Recognition of a VapC family toxin by a nanobody

The target was a type II toxin-antitoxin system VapC family toxin from a Bacillota bacterium.

Target sequence: MVAVKVIDANIILRFLTNDLPEQANQAASLLQKLEEGMERAWLPDLFLTDIIWVLEGYYQQPRTQIREWITTILSLPGLEFSNKEIALTALDLYVENKIDWSDAFTASQMLAGGIKEIISFDQHFDRVKGVTRIEP

Starting nanobody, numbered sequentially along the chain: EVQLVESGGGVVQPGGSLRLSCAASGSISSFPAMAWYRQAPGKQRELVALIHGGGTTKSADSVKGRFTISRVNAKDTVYLQMNSLRPEDTALYYCYMGSVKGIRYLDYWGQGTLVTVSS

Folding the sequences together gives this model.
Amino acid sequence: MVAVKVIDANIILRFLTNDLPEQANQAASLLQKLEEGMERAWLPDLFLTDIIWVLEGYYQQPRTQIREWITTILSLPGLEFSNKEIALTALDLYVENKIDWSDAFTASQMLAGGIKEIISFDQHFDRVKGVTRIEP
Amino acid sequence: EVQLVESGGGVVQPGGSLRLSCAASGSISSFPAMAWYRQAPGKQRELVALIHGGGTTKSADSVKGRFTISRVNAKDTVYLQMNSLRPEDTALYYCYMGSVKGIRYLDYWGQGTLVTVSS
């Protein structure tokens, strides 16, 4: 039985960007073990948020590419995440509805949990079917 | 598949300048990083300069202040401006672009362009 470890955002970033080849190769080796089920790693919600923020802002990657990469990472058998289906839905909102990641993730959590109303000044939530925005 | 073709190498005197070009057969706008590497005879290939999608650059200590990497996405081309050249800069210079498909790296290398700095 393999013990679960936390995987830091920088491991996934080093792998995806390959801009430090030695560290990128070390990260790729870990991801291969996650794919083979030989390691277990938990990716916290906040670290996923960090990854997406850096890929979009610093590396200027298109959201469709980010969705492809993150979907692949979340599909690894050894990778654990709070709720992968919520994240996958959030990726679709992020790409298709052009809502920033934290709002997309929150909206996905609301939809999954049957929470229909959000108190917010941010009109971006109006883009999400099934979510009703109210102001205080 | 992206193909990379370097040009601009040649023979130059110490203190001279050269500008290397790397033309890509496809769009470079989606690569998170593009770089120049070099390999001198009998030595291992080493990073010379790297440019991120956001425009931030990184250079080896041995070339800082002398070499500048840049890119023009509209031309799908990456450049290396090489100033104040020294004999130790003599090497075969390679263009590199890297991306990821699944959990595998997709590494694209040019064939190299030779730079000779003769005293």

All structures and changes in binding described here were computed, not measured.

The first variant combined H52Y and G53R in CDR2 with S99D in CDR3. Binder H52 had hydrogen-bonded to target D19 and rested against Y58 and Y59, while binder G53 only grazed target Y58 to Q60, and S99 grazed target W69. Given these edits, the binder was predicted to bind worse than the starting design, which remained the baseline. No reliable binding geometry emerged, and the loss could not be assigned to any one edit.

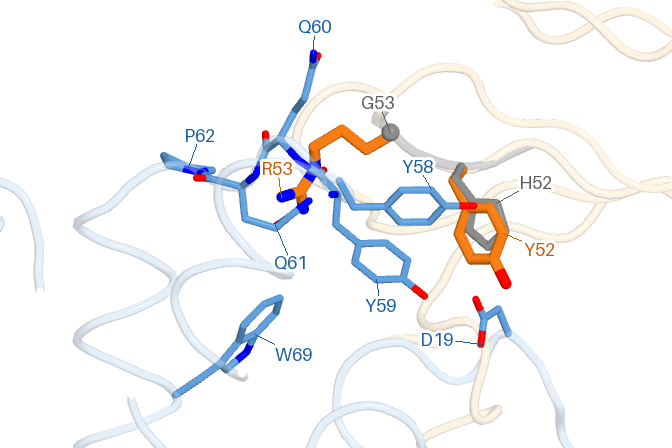
H52Y and G53R are laid onto the earlier pose near target D19, Y58, Y59 and Q60, with old side chains gray, new ones orange and target residues blue. Here and below, any dashes link polar atoms that lie close in one sampled model; the description keeps to bonds found in a majority of the models.

K101E reversed the charge of a CDR3 lysine that had formed a salt bridge with E68, on a target helix. The variant was flagged as probably looser than the baseline and was dropped. It could not be placed on the target with confidence, but the likely cause was that an attractive pair had become two repelling carboxylates.

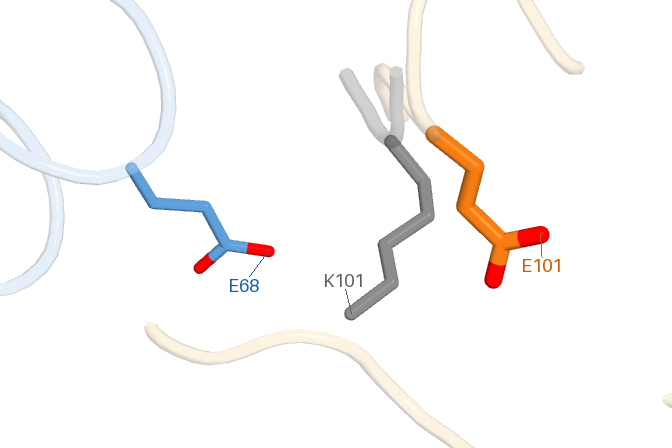
K101E is shown beside target E68.

Y105Q replaced a CDR3 tyrosine that had hydrogen-bonded to the backbone of target F15 and A24 and lain against F15, N18, A24 and A28. For this variant the predicted strength of binding grew, and it became the baseline. The glutamine kept both backbone bonds, gave up the A28 contact and added a hydrogen bond to target N18. Elsewhere, binder F31 gained a backbone hydrogen bond to target Q61. A flexible amide, able to donate and accept hydrogen bonds, may have fitted these polar groups better than a bulky ring.

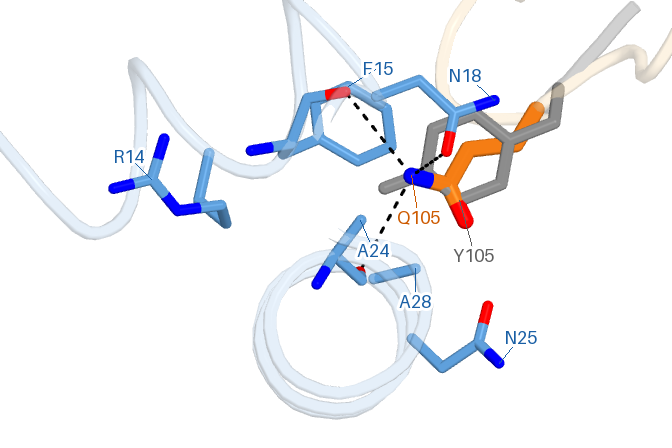
Y105Q is shown among target F15, N18, A24 and A28.

Y96H changed another CDR3 tyrosine, this one hydrogen-bonded to N18 in a target loop. Once the edit was introduced, the modelled interaction persisted at about the same strength, and the baseline kept Y96. The shorter histidine only skimmed target N18, D19 and P21. Other contacts rearranged, and new hydrogen bonds from the binder's S99 backbone to target N18 and from its Q105 to target N25 may have offset the losses.

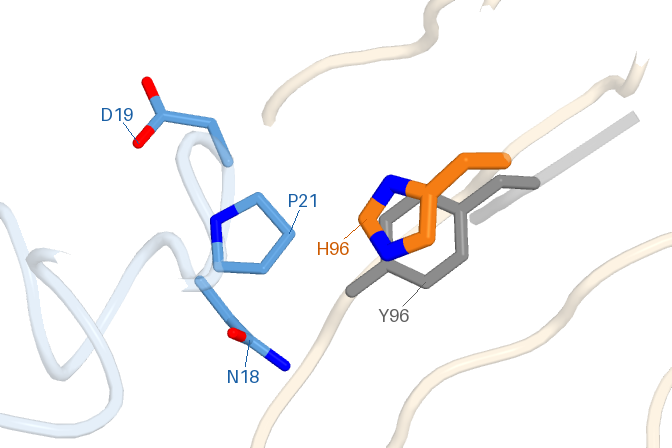
Y96H is shown with target N18, D19 and P21.

D107K put a lysine in place of a CDR3 aspartate that had also hydrogen-bonded to target N18. Predicted binding under this edit was impaired, so D107 stayed. The lysine found no lasting partner, and the binder sat differently on the target. A long, positive side chain that cannot accept a hydrogen bond was probably a poor substitute for the carboxylate.

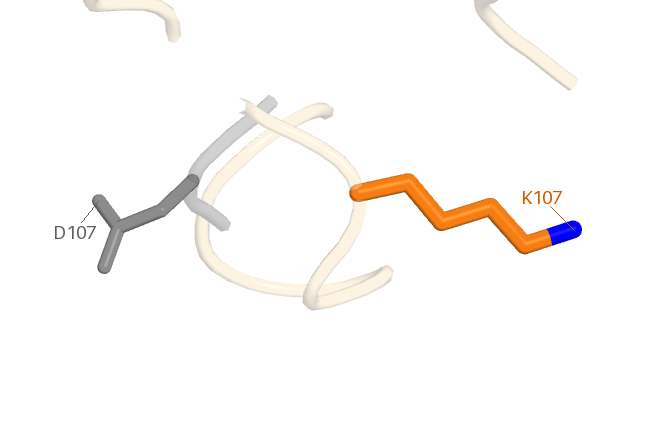
D107K is shown with the old binder laid onto the new pose.

V100L lengthened a CDR3 side chain that had nestled against F15 and L16 of a target helix. Given leucine here, the binder was expected to bind far worse than the baseline, and the edit was discarded. No dependable model of the complex resulted. Since both residues are hydrophobic, the problem was presumably shape, with the site accommodating compact valine but not the longer leucine.

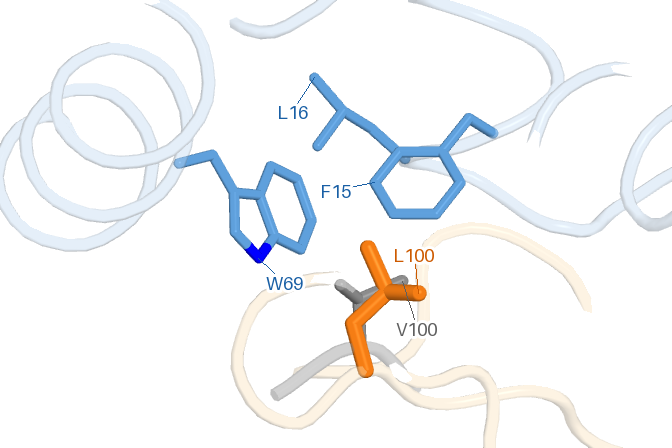
V100L is shown with target F15, L16 and W69.

G53Y added a ring in CDR2, where the glycine had only brushed target Y58, Y59 and Q60. It was flagged as probably looser than the baseline and was not kept. The tyrosine made only glancing contact with target Y59 to Q61. The binder also lost the backbone bond from its F31 to target Q61, and the packing of its P32 and A33 against target Y59 and D19, respectively. The bulk seemed to disturb nearby CDR1 while offering little in return.

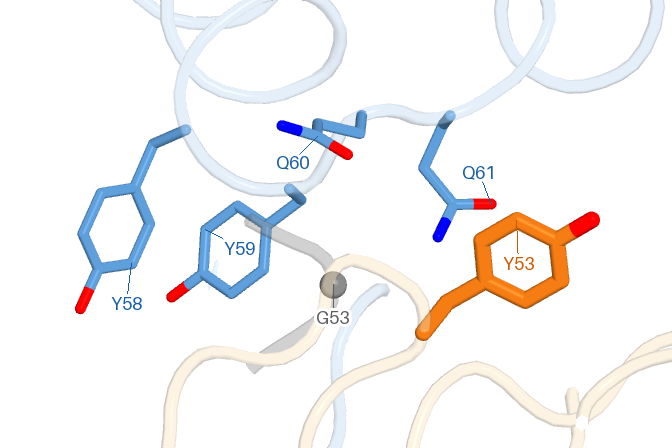
G53Y is shown beside target Y58 to Q61.

G53L placed an aliphatic side chain at the same lightly engaged glycine. For this variant the computed strength of binding shrank sharply, and G53 was retained. There was no trustworthy pose to inspect. Taken with the tyrosine result, this suggested that the position had little room, or needed a backbone conformation that glycine adopts most easily.

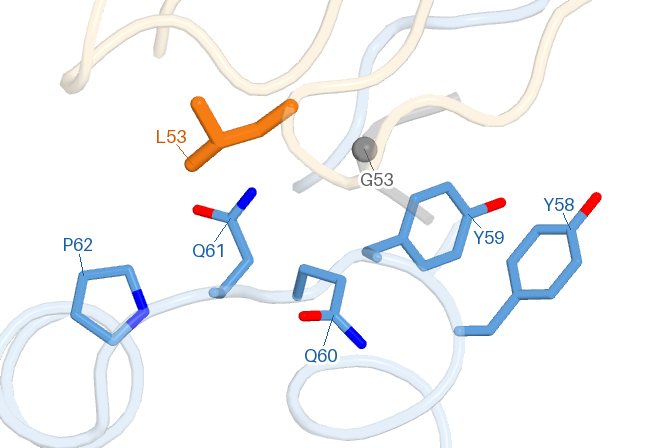
G53L is shown beside target Y58 to P62.

G98F enlarged a CDR3 glycine that had scarcely reached target N18. Once it was introduced, the predicted interaction strengthened, and the edit joined the baseline. The ring lay across target L16, T17 and N18, probably covering surface that glycine had left open. New contacts included a salt bridge from binder K58 to target D19 and a backbone hydrogen bond from binder V100 to target W69, although binder H52 lost a hydrogen bond to target Y58.

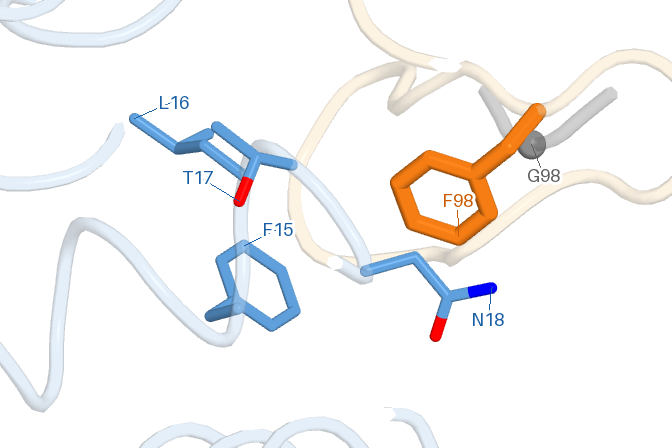
G98F is shown with target F15 to N18.

F31I, T56M and I103L came together, one in each CDR. Binder F31 had made its backbone bond to target Q61, T56 had lightly met target Y58, and I103 had leaned on target Q32 and E35. Modelled binding under these edits was improved, and all three were carried forward. I31 kept the backbone bond and reached target P62, M56 settled against target Y58, and L103 contacted target L31, E35, T72 and L76. Binder S29 and S30 gained hydrogen bonds to target Q65, while binder P32 lost packing. Better hydrophobic contact was a plausible reason, but no edit was tested alone.

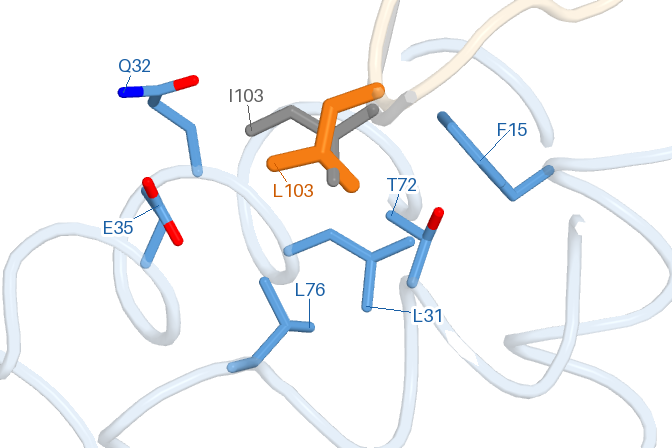
I103L is shown among target L31, Q32, E35, T72 and L76.

H52N was paired with S99M. In the baseline, binder H52 had hydrogen-bonded to target Y58 and pressed against Y58 and Y59, whereas S99 had no persistent partner. Given both edits, the binder was predicted to bind better, and this variant became the baseline. N52 touched only target Y59, M99 made no stable contact, and binder S30 lost its backbone bond to target Q65. These contacts did not explain the gain.

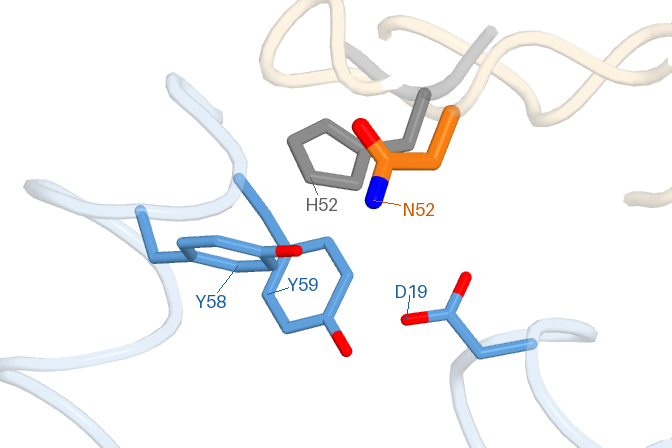
H52N is shown with target D19, Y58 and Y59.

I31V trimmed one carbon from a CDR1 residue that by then lay against target Q60 and made a backbone hydrogen bond to Q61. It was flagged as probably much looser than the baseline and was set aside. The valine hardly reached target Q61. Binder S29 lost its bond to target Q65, and binder S30 shifted from target Q65 and W69 to P62. Isoleucine may therefore have held this whole stretch of CDR1 in position.

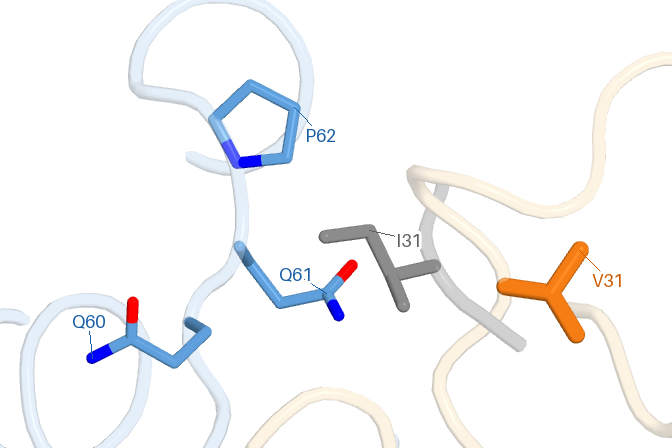
I31V is shown beside target Q60, Q61 and P62.

F98S exchanged the CDR3 ring resting on target T17 and N18 for a small hydroxyl side chain. For this variant the predicted strength of binding shrank greatly, so F98 stayed. The serine touched and hydrogen-bonded to target N18 but no longer packed against T17, and binder Q105 lost its bond to the target A24 backbone. The new polar contact apparently could not replace the surface buried by the ring.

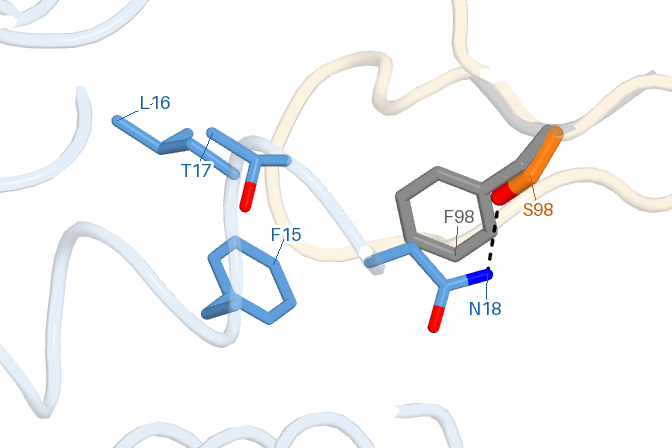
F98S is shown with target F15 to N18.

S29D introduced a charge at a CDR1 serine that had hydrogen-bonded to target Q65. Once the edit was made, the computed interaction persisted essentially unaltered, and the baseline kept S29. The aspartate lacked that bond and sat near the like charge of target E68. That neither change mattered much suggested a tolerant position, perhaps screened by solvent.

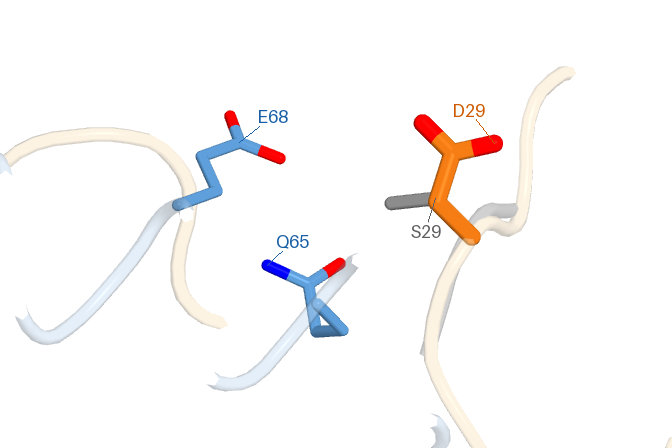
S29D is shown with target Q65 and E68.

I31S put a small polar residue where isoleucine had engaged target Q60 and Q61. Expected binding under this edit was impaired, and I31 was retained. Like valine, serine only grazed target Q61, and the contacts of binder S29 with target Q65 and binder S30 with target W69 disappeared. Binder P32 regained packing against target T17 and Q61, which may be why the penalty was milder than with valine.

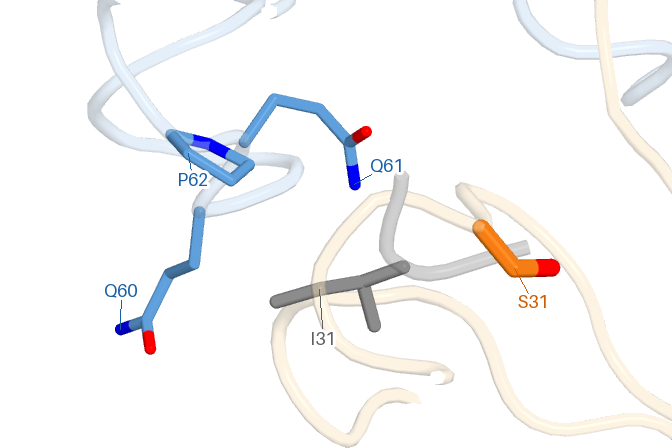
I31S is shown beside target Q60, Q61 and P62.

F98T and Q105H were combined in CDR3, where F98 had covered target T17 and N18 and Q105 had bonded to the backbone of target F15 and A24. Given this pair, the binder was predicted to bind worse than the baseline, and neither edit was kept. T98 hydrogen-bonded to target N18 but lost T17, much as serine had. H105 packed against target F15, N18 and A24 but kept only the F15 backbone bond, and binder Y96 lost its bond to target N18. Removal of the phenyl ring probably contributed, though the histidine's effect could not be separated.

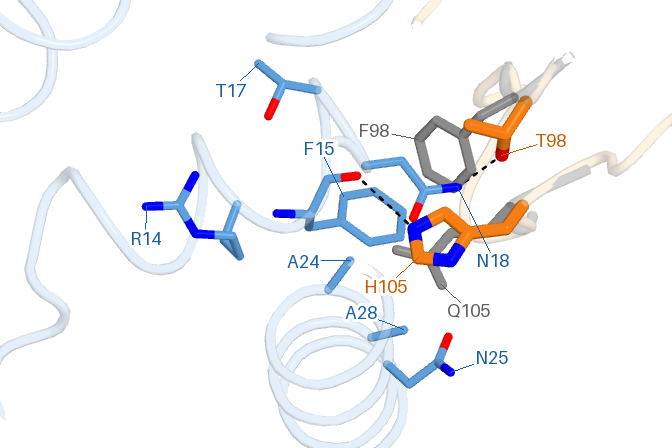
F98T and Q105H are shown among target F15, T17, N18 and A24.

S29Y in CDR1 accompanied N52R and G54Q in CDR2. Binder S29 had bonded to target Q65, N52 had rested on target Y59, and G54 had paired backbone to backbone with that tyrosine. The variant was flagged as probably looser than the baseline and was not adopted. R52 formed a salt bridge with target D19 and a hydrogen bond to the T17 backbone, while the backbone bond of Q54 moved to target Q60. However, Y29 had no stable contact, binder S30 left target W69, and binder I31 lost target Q60 and Q61. The disengagement of CDR1 may have outweighed the arginine's new contacts.

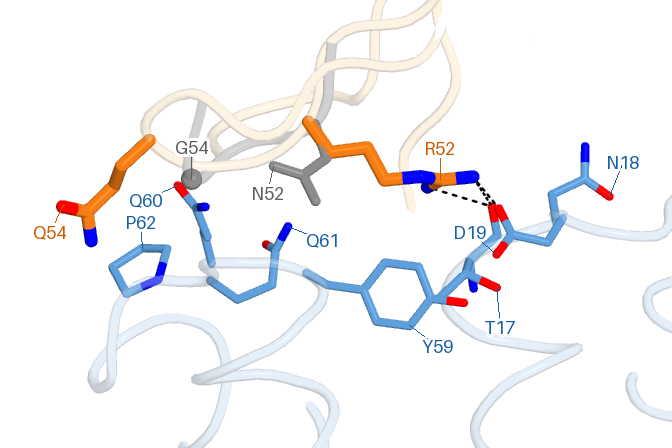
N52R and G54Q are shown near target T17, D19, Y59 and Q60, with the old binder laid onto the new pose.

The best design overall carried F31I, H52N, T56M, G98F, S99M, I103L and Y105Q. It was predicted to bind far better than the starting nanobody, and its interface was modelled with confidence.

Final sequence: EVQLVESGGGVVQPGGSLRLSCAASGSISSIPAMAWYRQAPGKQRELVALINGGGMTKSADSVKGRFTISRVNAKDTVYLQMNSLRPEDTALYYCYMFMVKGLRQLDYWGQGTLVTVSS

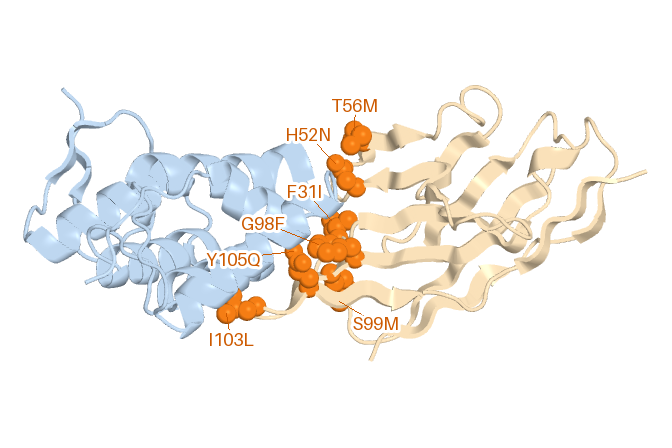
The whole final complex is shown with the target pale blue, the binder pale orange and the side chains that differ from the start as orange spheres.

The predictions favored a CDR3 that combined fitted hydrophobic packing with hydrogen bonds to the target's backbone. That meant an aromatic ring at 98 over target T17 and N18, a compact valine at 100 against target F15, L16 and W69, and a glutamine at 105 bonding to the backbone of target F15 and A24. In CDR1 they favored isoleucine at 31, against target Q60 and Q61, and in CDR2 the backbone of G54 paired with target Y59. Leucine at 103, against target E35, T72 and L76, and asparagine at 52, beside target Y59, were supported only as parts of combined edits, as were the two methionines.

Binder positions 29 and 96 tolerated the single edits tried there. The predictions disfavored bulk at 53, lengthening valine to leucine at 100, smaller side chains at 31 or 98, and charge reversal at 101 or 107. New polar contacts generally did not compensate when they came at the cost of the packing at 31 or 98.